# A nanobody against CST complex subunit Ten1

The target was CST complex subunit Ten1 from Aureobasidium: MSASSPLPSRLCSISQLPTLRSSDKVRFLGCVNHYDEATATLSLFHNFPTPQDRQIAQVDISQLLDTIDRQLLQIGAWINVVGYVTPSTSTNRIQVQAVIIWSAGAINLQQYETALVSRQTT

The starting nanobody, numbered sequentially along the chain, was: QVQLQESGGGLVQPGGSLRLSCAASGFILSNYPMYWVRQAPEKGLEWVSTIFGGSSAKYYKDSVKGRFTVSRDNAKNTLYLQMNSLKPEDAAQYYCAKAPSFGFGDVDEIESRGQGTQVTVSS

The predicted pose of the binder on its target:
């Protein structure tokens, strides 16, 4: 039985997001490529499994603006996201409505990538 | 070596309060997400709360939200759980746990935990 979270978040890579259903709750890590202040949208990427698999997640943080530390939005920062996949018409524009974001700090990418591999669903 | 030691458990009546402490050594607590998890007899581990490294962001299981508060004192490298309005269903062994930087309350993501401290709620 799930440990009483309303909906479990799925640990995934940005490259896996297009395979998920709209409204799936997801958790992923990405590096800030760009922040569009006008739309409150973070563009995150993660070169995984290879740099050729790079995808861009468009993460809407508009509901978080009152509580977020804006230093998290700096280009090159590594950010964790929990949110919901939202409809998108582009294979390179995965849309996510963020519930929370937080800094990964001194990230260990190999640890994250190992966890992704071990938790892949069929 | 990473070590975590919980304390502050005890017996309280329903509606009572307890403050749990978790002393950490071997790592800088504020660099990692830290969980409080609990285990009732013959049940699995249950996530209770997360406090994220580098920020003050905090997350709670729905049934404890508004009653429990997680915090940390970086100078003492110590994590706390303030538990108010305790209910019989909160009775459990409570553990603090170190998670990887991407951790968000999945108990399968625990890297280390302490021996726990018992919270008993009875009238």
């Amino acid at each position: 039985m799930s440990a009483s979270s309303p909906l479990p978040s799925r640990l995934c890579s940005i490259s896996q997001l297009p395979t998920l259903r709209s409204s799936d709750k997801v958790r992923f890590l990405g590096c800030v490529n760009h922040y569009d202040e006008a739309t409150a949208t973070l563009s995150l990427f993660h070169n995984f499994p290879t740099p050729q698999d790079r995808q861009i997640a468009q993460v809407d943080i508009s509901q978080l603006l009152d509580t977020i530390d804006r230093q998290l939005l700096q280009i090159g920062a590594w950010i964790n996201v929990v949110g919901y996949v939202t409809p998108s018409t582009s294979t390179n524009r995965i849309q996510v409505q963020a519930v929370i974001i937080w800094s990964a700090g001194a990230i260990n990418l190999q640890q994250y990538e190992t966890a992704l591999v071990s938790r892949q669903t069929t | 070596q990473v070590q975590l030691q919980e304390s502050g458990g005890g017996l309280v009546q329903p509606g009572g309060s307890l403050r749990l402490s978790c002393a950490a050594s071997g790592f800088i607590l504020s660099n990692y997400p830290m969980y409080w998890v609990r285990q009732a007899p013959e049940k699995g581990l249950e996530w209770v709360s997360t406090i994220f490294g580098g920020s003050s962001a905090k997350y709670y299981k729905d049934s404890v939200k508004g009653r429990f508060t997680v915090s940390r004192d970086n100078a003492k490298n110590t994590l706390y759980l303030q538990m108010n309005s305790l209910k019989p269903e909160d009775a459990a062994q409570y553990y603090c746990a170190k998670a990887p930087s991407f951790g968000f309350g999945d108990v399968d993501e625990i890297e280390s935990r302490g021996q726990g401290t018992q919270v008993t709620v009875s009238s």

All structures and binding effects here, however plausible, were computed rather than measured.

## The CDR3 loop and neighbouring CDR2

The first variant put serine in place of the binder's Gly53 and aspartate in place of both Ser101 and Glu111. On the target, Gly53 had grazed Ser103, the Ser101 backbone had hydrogen-bonded to Asn80 and Trp102, and Glu111 had bonded to Gln111. The variant was inferior by the score to the starting design, which remained the reference, meaning the best design so far. It could not be placed confidently on Ten1, so no contact explained the loss.

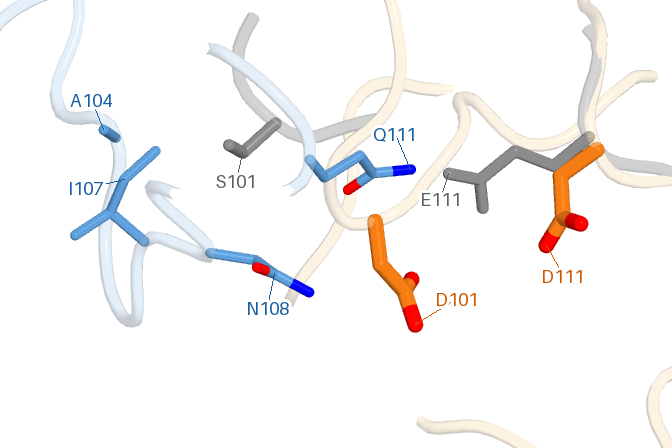
Aspartate in place of Ser101 and Glu111, overlaid on the reference pose, with old side chains gray, new ones orange and target Ala104, Ile107, Asn108 and Gln111 blue. The close-ups each come from a single predicted structure, whose polar contacts are dashed; a bond that most other predictions lack is treated as absent in the text.

Next came valine in place of Phe52, methionine in place of Ala57 and tryptophan in place of Glu109. Phe52 had rested on target Ile100 and Trp102, Ala57 had brushed Ile100, and Glu109 had formed salt bridges with target Arg27 and Arg119. This combination underperformed in silico and gave no reliable pose. Losing an acid between two arginines was one plausible cost, and shrinking the side chain at 52 another.

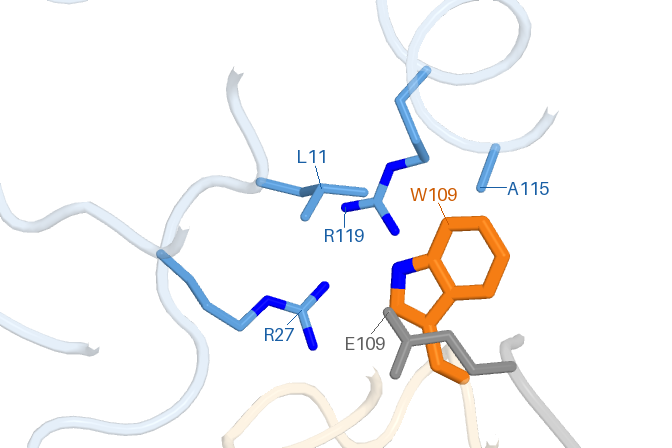
Tryptophan in place of Glu109, beside target Leu11, Arg27, Ala115 and Arg119.

Asparagine in place of both Gly103 and Asp106 was combined with methionine in place of Glu109. The glycine had lightly touched target Arg27 and Trp102, while both acids had paired with target Arg119. The replacements were predicted to be damaging. The binding geometry was uncertain, but neutral side chains could not have kept those salt bridges.

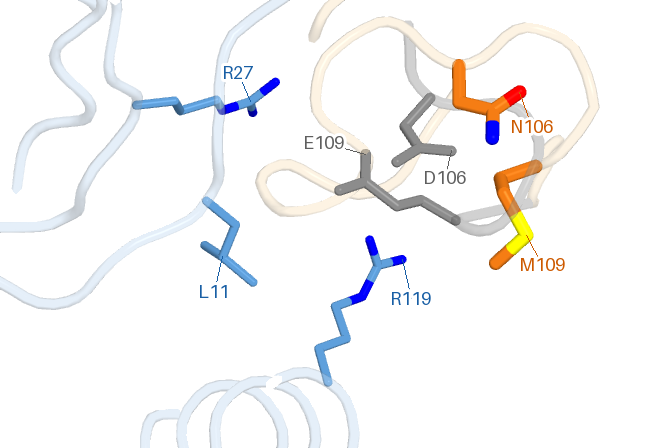
Methionine in place of Glu109 and asparagine in place of Asp106, near target Leu11, Arg27 and Arg119.

Another variant carried arginine in place of Ser101, leucine in place of Phe104 and asparagine in place of Asp108. Ser101 had supplied backbone hydrogen bonds, Phe104 had lain against target Arg27, Val82, Ile100 and Trp102, and Asp108 had just reached target Arg119. By the model, it was less likely to bind. No dependable pose emerged, though making the loop more positive may have suited the nearby arginines poorly.

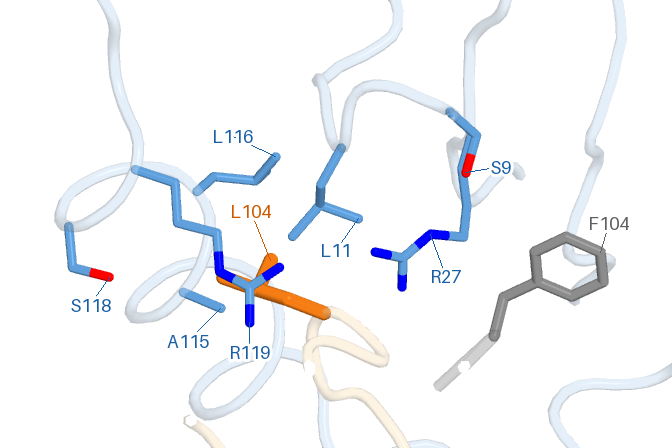
Leucine in place of Phe104, overlaid on the reference pose, with target Ser9, Leu11, Arg27 and Arg119.

Glutamine in place of Phe102 came with lysine in place of Gly103 and tyrosine in place of Glu109. Phe102 had nestled among target Leu11, Gln111, Tyr112 and Ala115, and its backbone had bonded to target Arg27, which the other two residues also contacted. The score rated this variant inferior, and its position was unresolved. Glutamine probably made a poor substitute for a hydrophobic ring, although the charge changes could have mattered as much.

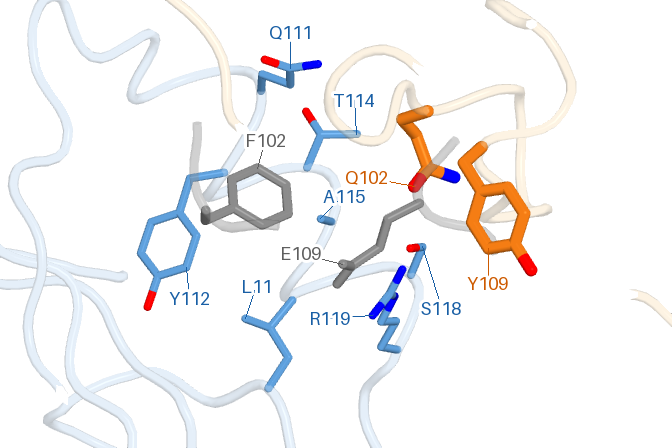
Glutamine in place of Phe102 and tyrosine in place of Glu109, overlaid on the reference pose, with target Leu11, Tyr112, Ala115 and Arg119.

The next replacements were asparagine in place of Ser55, tyrosine in place of Phe102 and aspartate in place of Glu111. Ser55 had lacked a steady partner, whereas the other two had both met target Gln111. The variant underperformed in silico, with no trustworthy pose to show why. An added hydroxyl may have been awkward at the largely nonpolar site around Phe102.

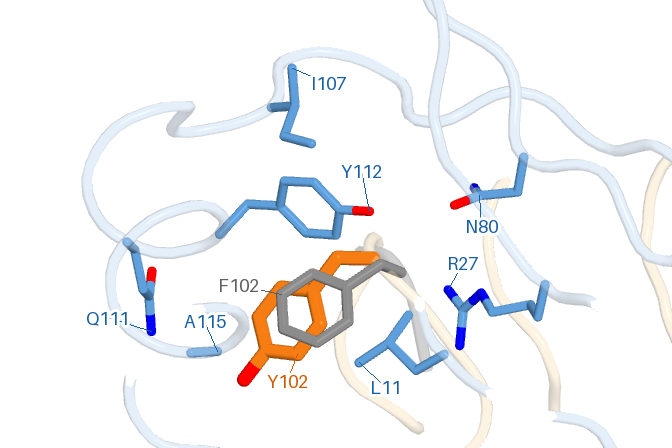
Tyrosine in place of Phe102, among target Leu11, Ile107, Gln111, Tyr112 and Ala115.

Three binder rings then changed together, with asparagine in place of Phe52, tyrosine in place of Phe102 and methionine in place of Phe104. Phe52 and Phe104 had shared target Ile100 and Trp102, while Phe102 had leaned on the helix bearing target Tyr112. Binding became less likely, by the model, and the complex was poorly defined. Removing two rings from one hydrophobic patch was a plausible cause.

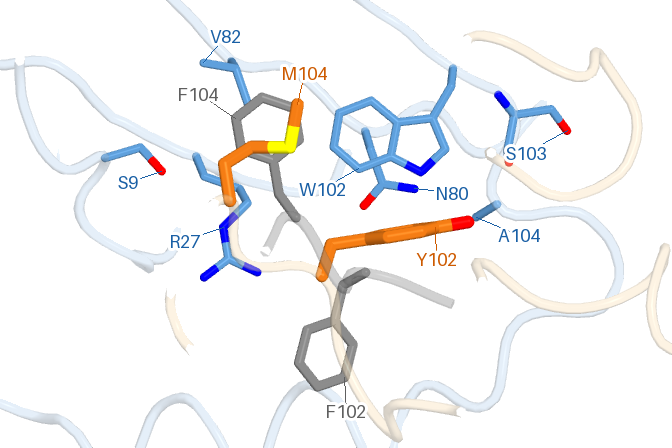
Methionine in place of Phe104 and tyrosine in place of Phe102, overlaid on the reference pose, with target Arg27, Asn80, Val82 and Trp102.

Glutamate in place of Pro100 accompanied asparagine in place of Ser101 and valine in place of Glu109. On the target, the proline had skimmed Gln111, the serine had bonded to Asn80 and Trp102, and Glu109 had bridged Arg27 and Arg119. This set was predicted to be damaging and yielded no convincing pose. An acid at 100 apparently did not make up for the other changes.

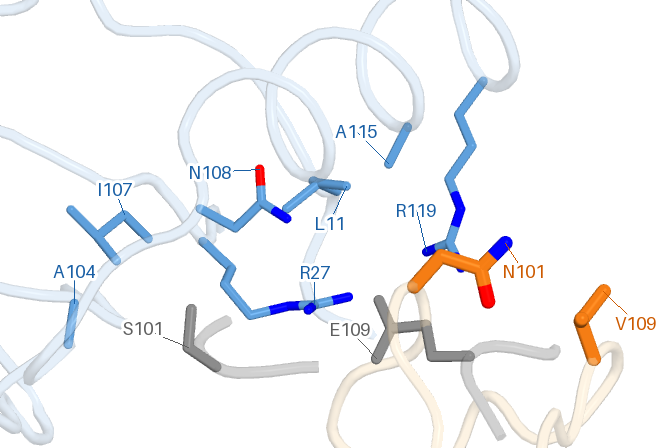
Asparagine in place of Ser101 and valine in place of Glu109, overlaid on the reference pose, with target Arg27, Ala104, Ile107 and Arg119.

Aspartate in place of Tyr59 was tried with tyrosine in place of Phe102 and asparagine in place of Gly103. Tyr59 had covered target Ile100, Phe102 had sat against the target helix, and Gly103 had grazed target Arg27 and Trp102. The result was inferior by the score. With the pose uncertain, a charge beside hydrophobic Ile100 and crowding at 103 were only possible explanations.

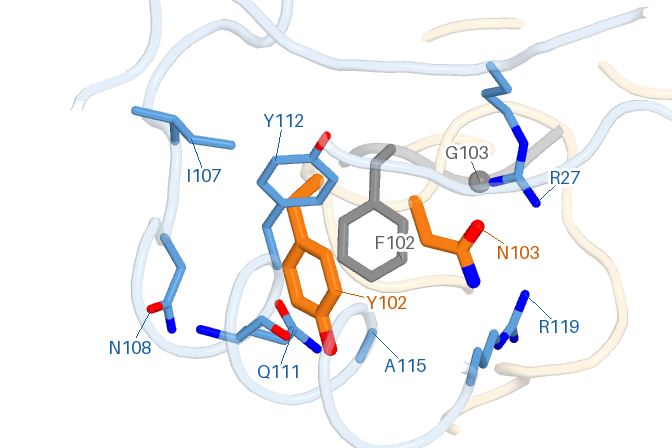
Tyrosine in place of Phe102 and asparagine in place of Gly103, overlaid on the reference pose, with target Arg27, Ile107, Gln111 and Tyr112.

A further variant had proline in place of Ser101, alanine in place of Gly103 and tyrosine in place of Phe104. All three original residues had contacted target Trp102, the glycine only faintly. It underperformed in silico and could not be positioned reliably. Proline and alanine both restrict the backbone more than the residues they replaced, which together may have disturbed the loop.

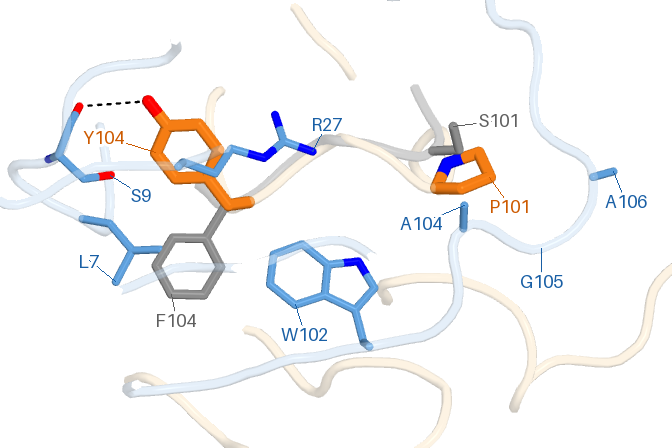
Tyrosine in place of Phe104 and proline in place of Ser101, near target Leu7, Ser9, Arg27 and Trp102.

## The target's strands and flanking loops

Tyrosine in place of both Ser55 and Phe104 was combined with phenylalanine in place of Pro100. Ser55 had made no lasting contact, Pro100 had brushed target Gln111, and Phe104 had lain across the target's strands. This variant outperformed the starting design in silico and became the reference, carrying all three replacements forward. Tyr55 now reached target Thr67, and Phe100 lay against Gln111. Tyr104 kept target Arg27, Val82 and Trp102, lost Ile100 and gained Leu7 and Ser9. The larger side chains probably broadened the interface, though none could be credited alone.

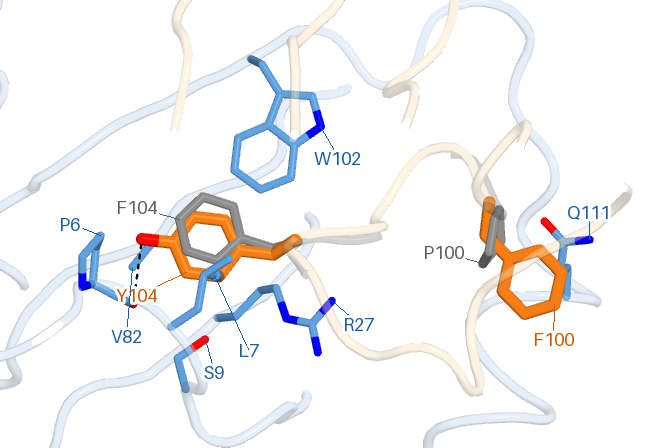
Tyrosine in place of Phe104 and phenylalanine in place of Pro100, with target Leu7, Ser9, Arg27, Val82, Trp102 and Gln111.

The following variant had asparagine in place of Tyr55, phenylalanine in place of Tyr104 and tryptophan in place of Gly105. Tyr55 had rested on target Thr67, Tyr104 had spanned the strands and the N-terminal loop, and Gly105 had grazed target Leu7. It was inferior by the score. Trp105 met target Pro6 and hydrogen-bonded to the Leu7 backbone, but Asn55 scarcely reached Thr67, and Phe104 retained only Arg27 and Val82. The lost packing seemed to outweigh the gain.

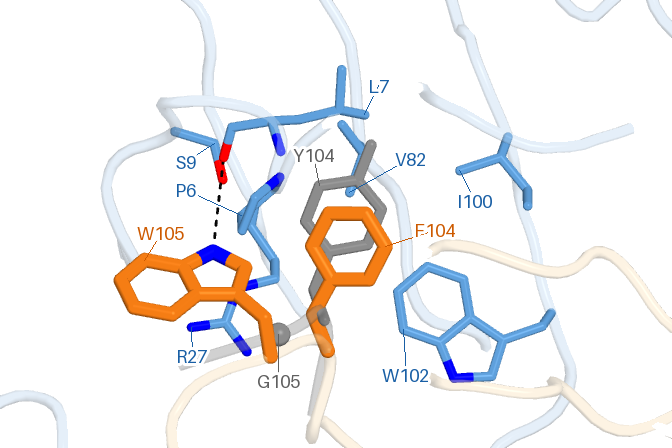
Phenylalanine in place of Tyr104 and tryptophan in place of Gly105, near target Pro6, Leu7, Arg27 and Val82.

Phenylalanine in place of Tyr55 came with tyrosine in place of Phe102 and arginine in place of Tyr104. The old rings had engaged the target's Thr67, helix and strands, respectively. By the model, this variant was far less likely to bind. It had no credible pose, but a positive charge near target Lys25 and Arg27 was a reasonable suspect.

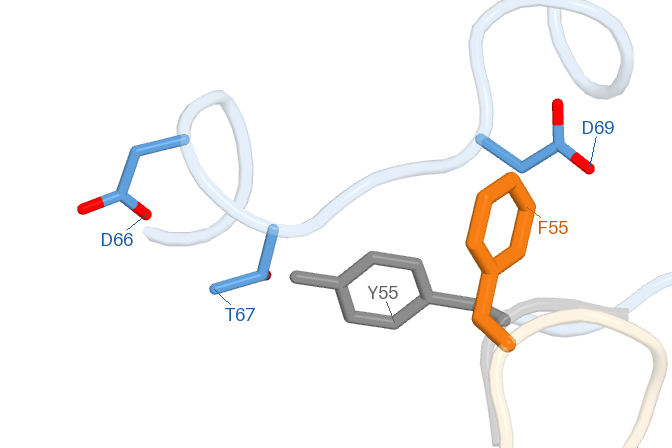
Phenylalanine in place of Tyr55, overlaid on the reference pose, with target Asp66, Thr67 and Asp69.

## The target's helix and the surface around its Trp102

Isoleucine in place of Phe52 and threonine in place of Lys58 accompanied tryptophan in place of Phe102. Phe52 had covered target Ile100 and Trp102, Lys58 had lacked a stable partner, and Phe102 had lain against target Leu11 and the helix. The set was predicted to be advantageous, and all three replacements entered the reference. The binder's new Trp102 kept the phenylalanine's contacts and added target Ile107, while Ile52 touched only target Trp102 and Thr58 stayed free. The larger ring may have filled its site better, although its effect was not isolated.

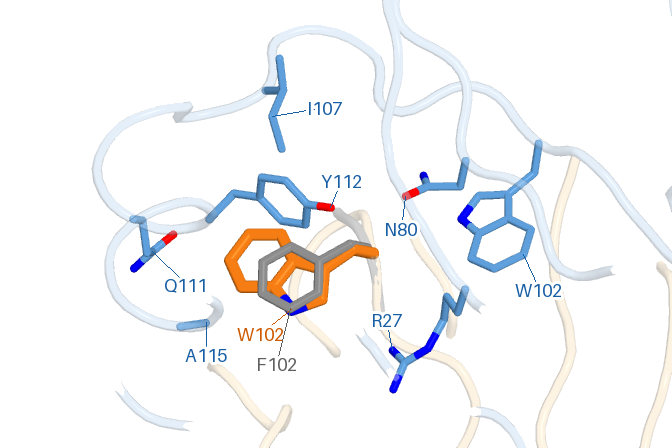
Tryptophan in place of binder Phe102, among target Arg27, Ile107, Gln111, Tyr112 and Ala115.

Next were phenylalanine in place of Ile52, proline in place of Gly53 and glutamate in place of Gly105. Ile52 had leaned on target Trp102, Gly53 had made no steady contact, and Gly105 had skimmed target Pro6. Superior by the score, this variant became the reference. Phe52 recovered target Ile100, which the unchanged binder Ala57 now also pressed against, and Pro53 settled on target Trp102. Glu105 only brushed target Ser9. Fuller hydrophobic coverage by a stiffer CDR2 offered a plausible explanation.

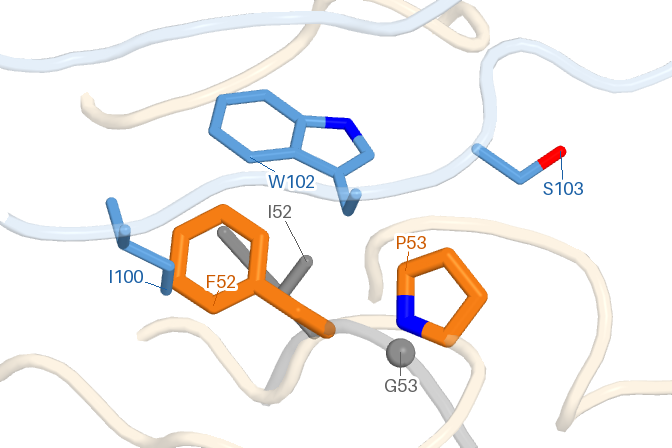
Phenylalanine in place of Ile52 and proline in place of Gly53, beside target Ile100, Trp102 and Ser103.

Serine in place of Tyr55 was then combined with proline in place of Ser101 and phenylalanine in place of Tyr104. In the reference, Tyr55 had contacted target Thr67 and Ile68 and hydrogen-bonded to the Ile101 backbone. Ser101 had bonded to target Asn80, Trp102 and the Ala104 backbone, and Tyr104 to target Lys25. The variant underperformed in silico. Pro101 preserved the backbone bonds to Asn80 and Trp102, and Phe104 still covered the strands, but Ser55 hardly reached Thr67. The bonds to Ile101, Ala104 and Lys25 vanished along with the hydroxyls, which probably contributed.

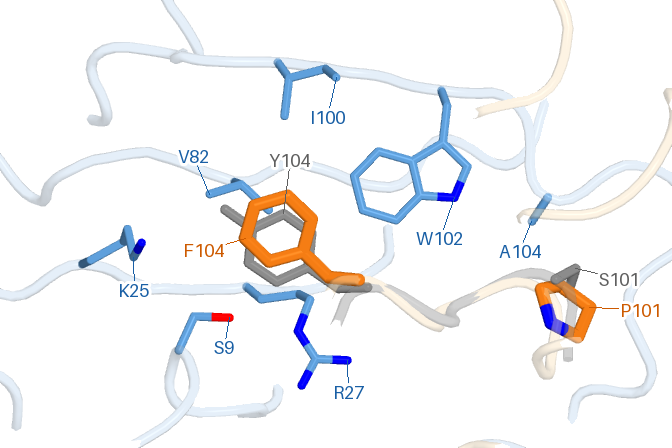
Phenylalanine in place of Tyr104 and proline in place of Ser101, with target Lys25, Arg27, Val82, Trp102 and Ala104.

Phenylalanine in place of Tyr59 came with arginine in place of Tyr104 and aspartate in place of Glu105. On the target, Tyr59 had grazed Lys25 and Glu105 had grazed Ser9, while Tyr104 had bonded to Lys25 and covered Arg27, Val82 and Trp102. The replacements were predicted to be severely damaging. Asp105 gained a hydrogen bond to Ser9, but Phe59 had no steady contact, and Arg104 lost Lys25 and Val82. Both large setbacks thus included Arg104, suggesting that a cation suited this basic, partly hydrophobic patch poorly.

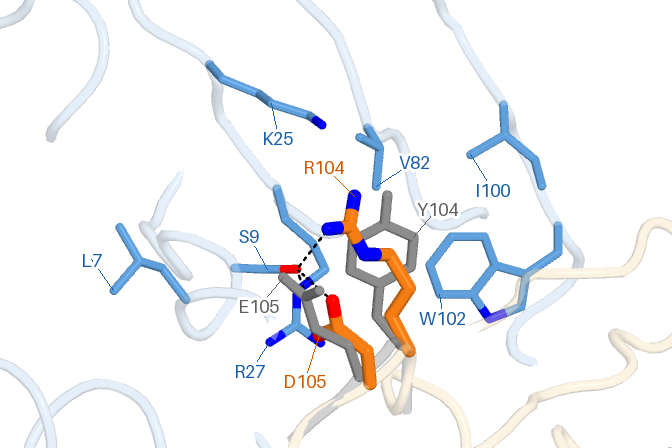
Arginine in place of Tyr104 and aspartate in place of Glu105, near target Ser9, Lys25, Arg27, Val82 and Trp102.

## The whole interface

The best design, far superior to the start by the score, retained the replacements Pro53, Tyr55, Thr58, Phe100, Trp102, Tyr104 and Glu105: QVQLQESGGGLVQPGGSLRLSCAASGFILSNYPMYWVRQAPEKGLEWVSTIFPGYSATYYKDSVKGRFTVSRDNAKNTLYLQMNSLKPEDAAQYYCAKAFSWGYEDVDEIESRGQGTQVTVSS

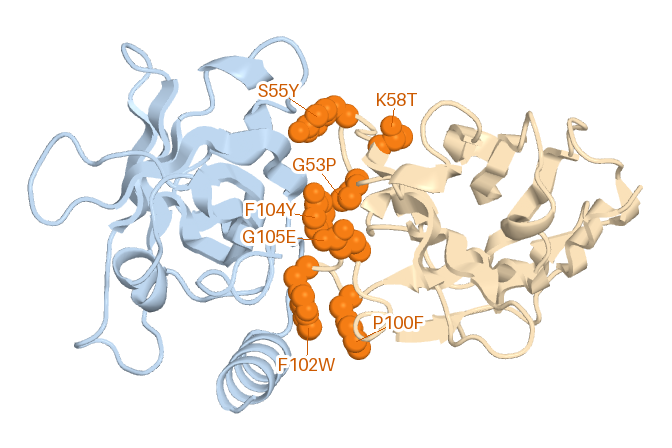
The final complex, with Ten1 pale blue, the nanobody pale orange and side chains that differ from the start as orange spheres.

The predictions favored an aromatic CDR3 supported by polar contacts. In the confidently modelled final complex, binder Trp102 lay against target Leu11, Ile107 and the helix, with Phe100 on target Gln111. Binder Tyr104 offered a ring to the strands and a hydrogen bond to Lys25. Ser101 bonded to target Asn80, Trp102 and Ala104, while the acids Asp106 and Glu109 paired with target Arg119, and Glu109 also with Arg27. In CDR2, the predictions favored nonpolar Phe52, Pro53 and Ala57 over target Ile100 and Trp102, with Tyr55 extending to Thr67 and Ile68.

They disfavored variants with arginine at binder position 104 most strongly, and also those that neutralized Glu109, replaced Ser101, enlarged Gly103 or put glutamine or tyrosine at 102. Because every variant combined several replacements, each of these single-position preferences remained an inference.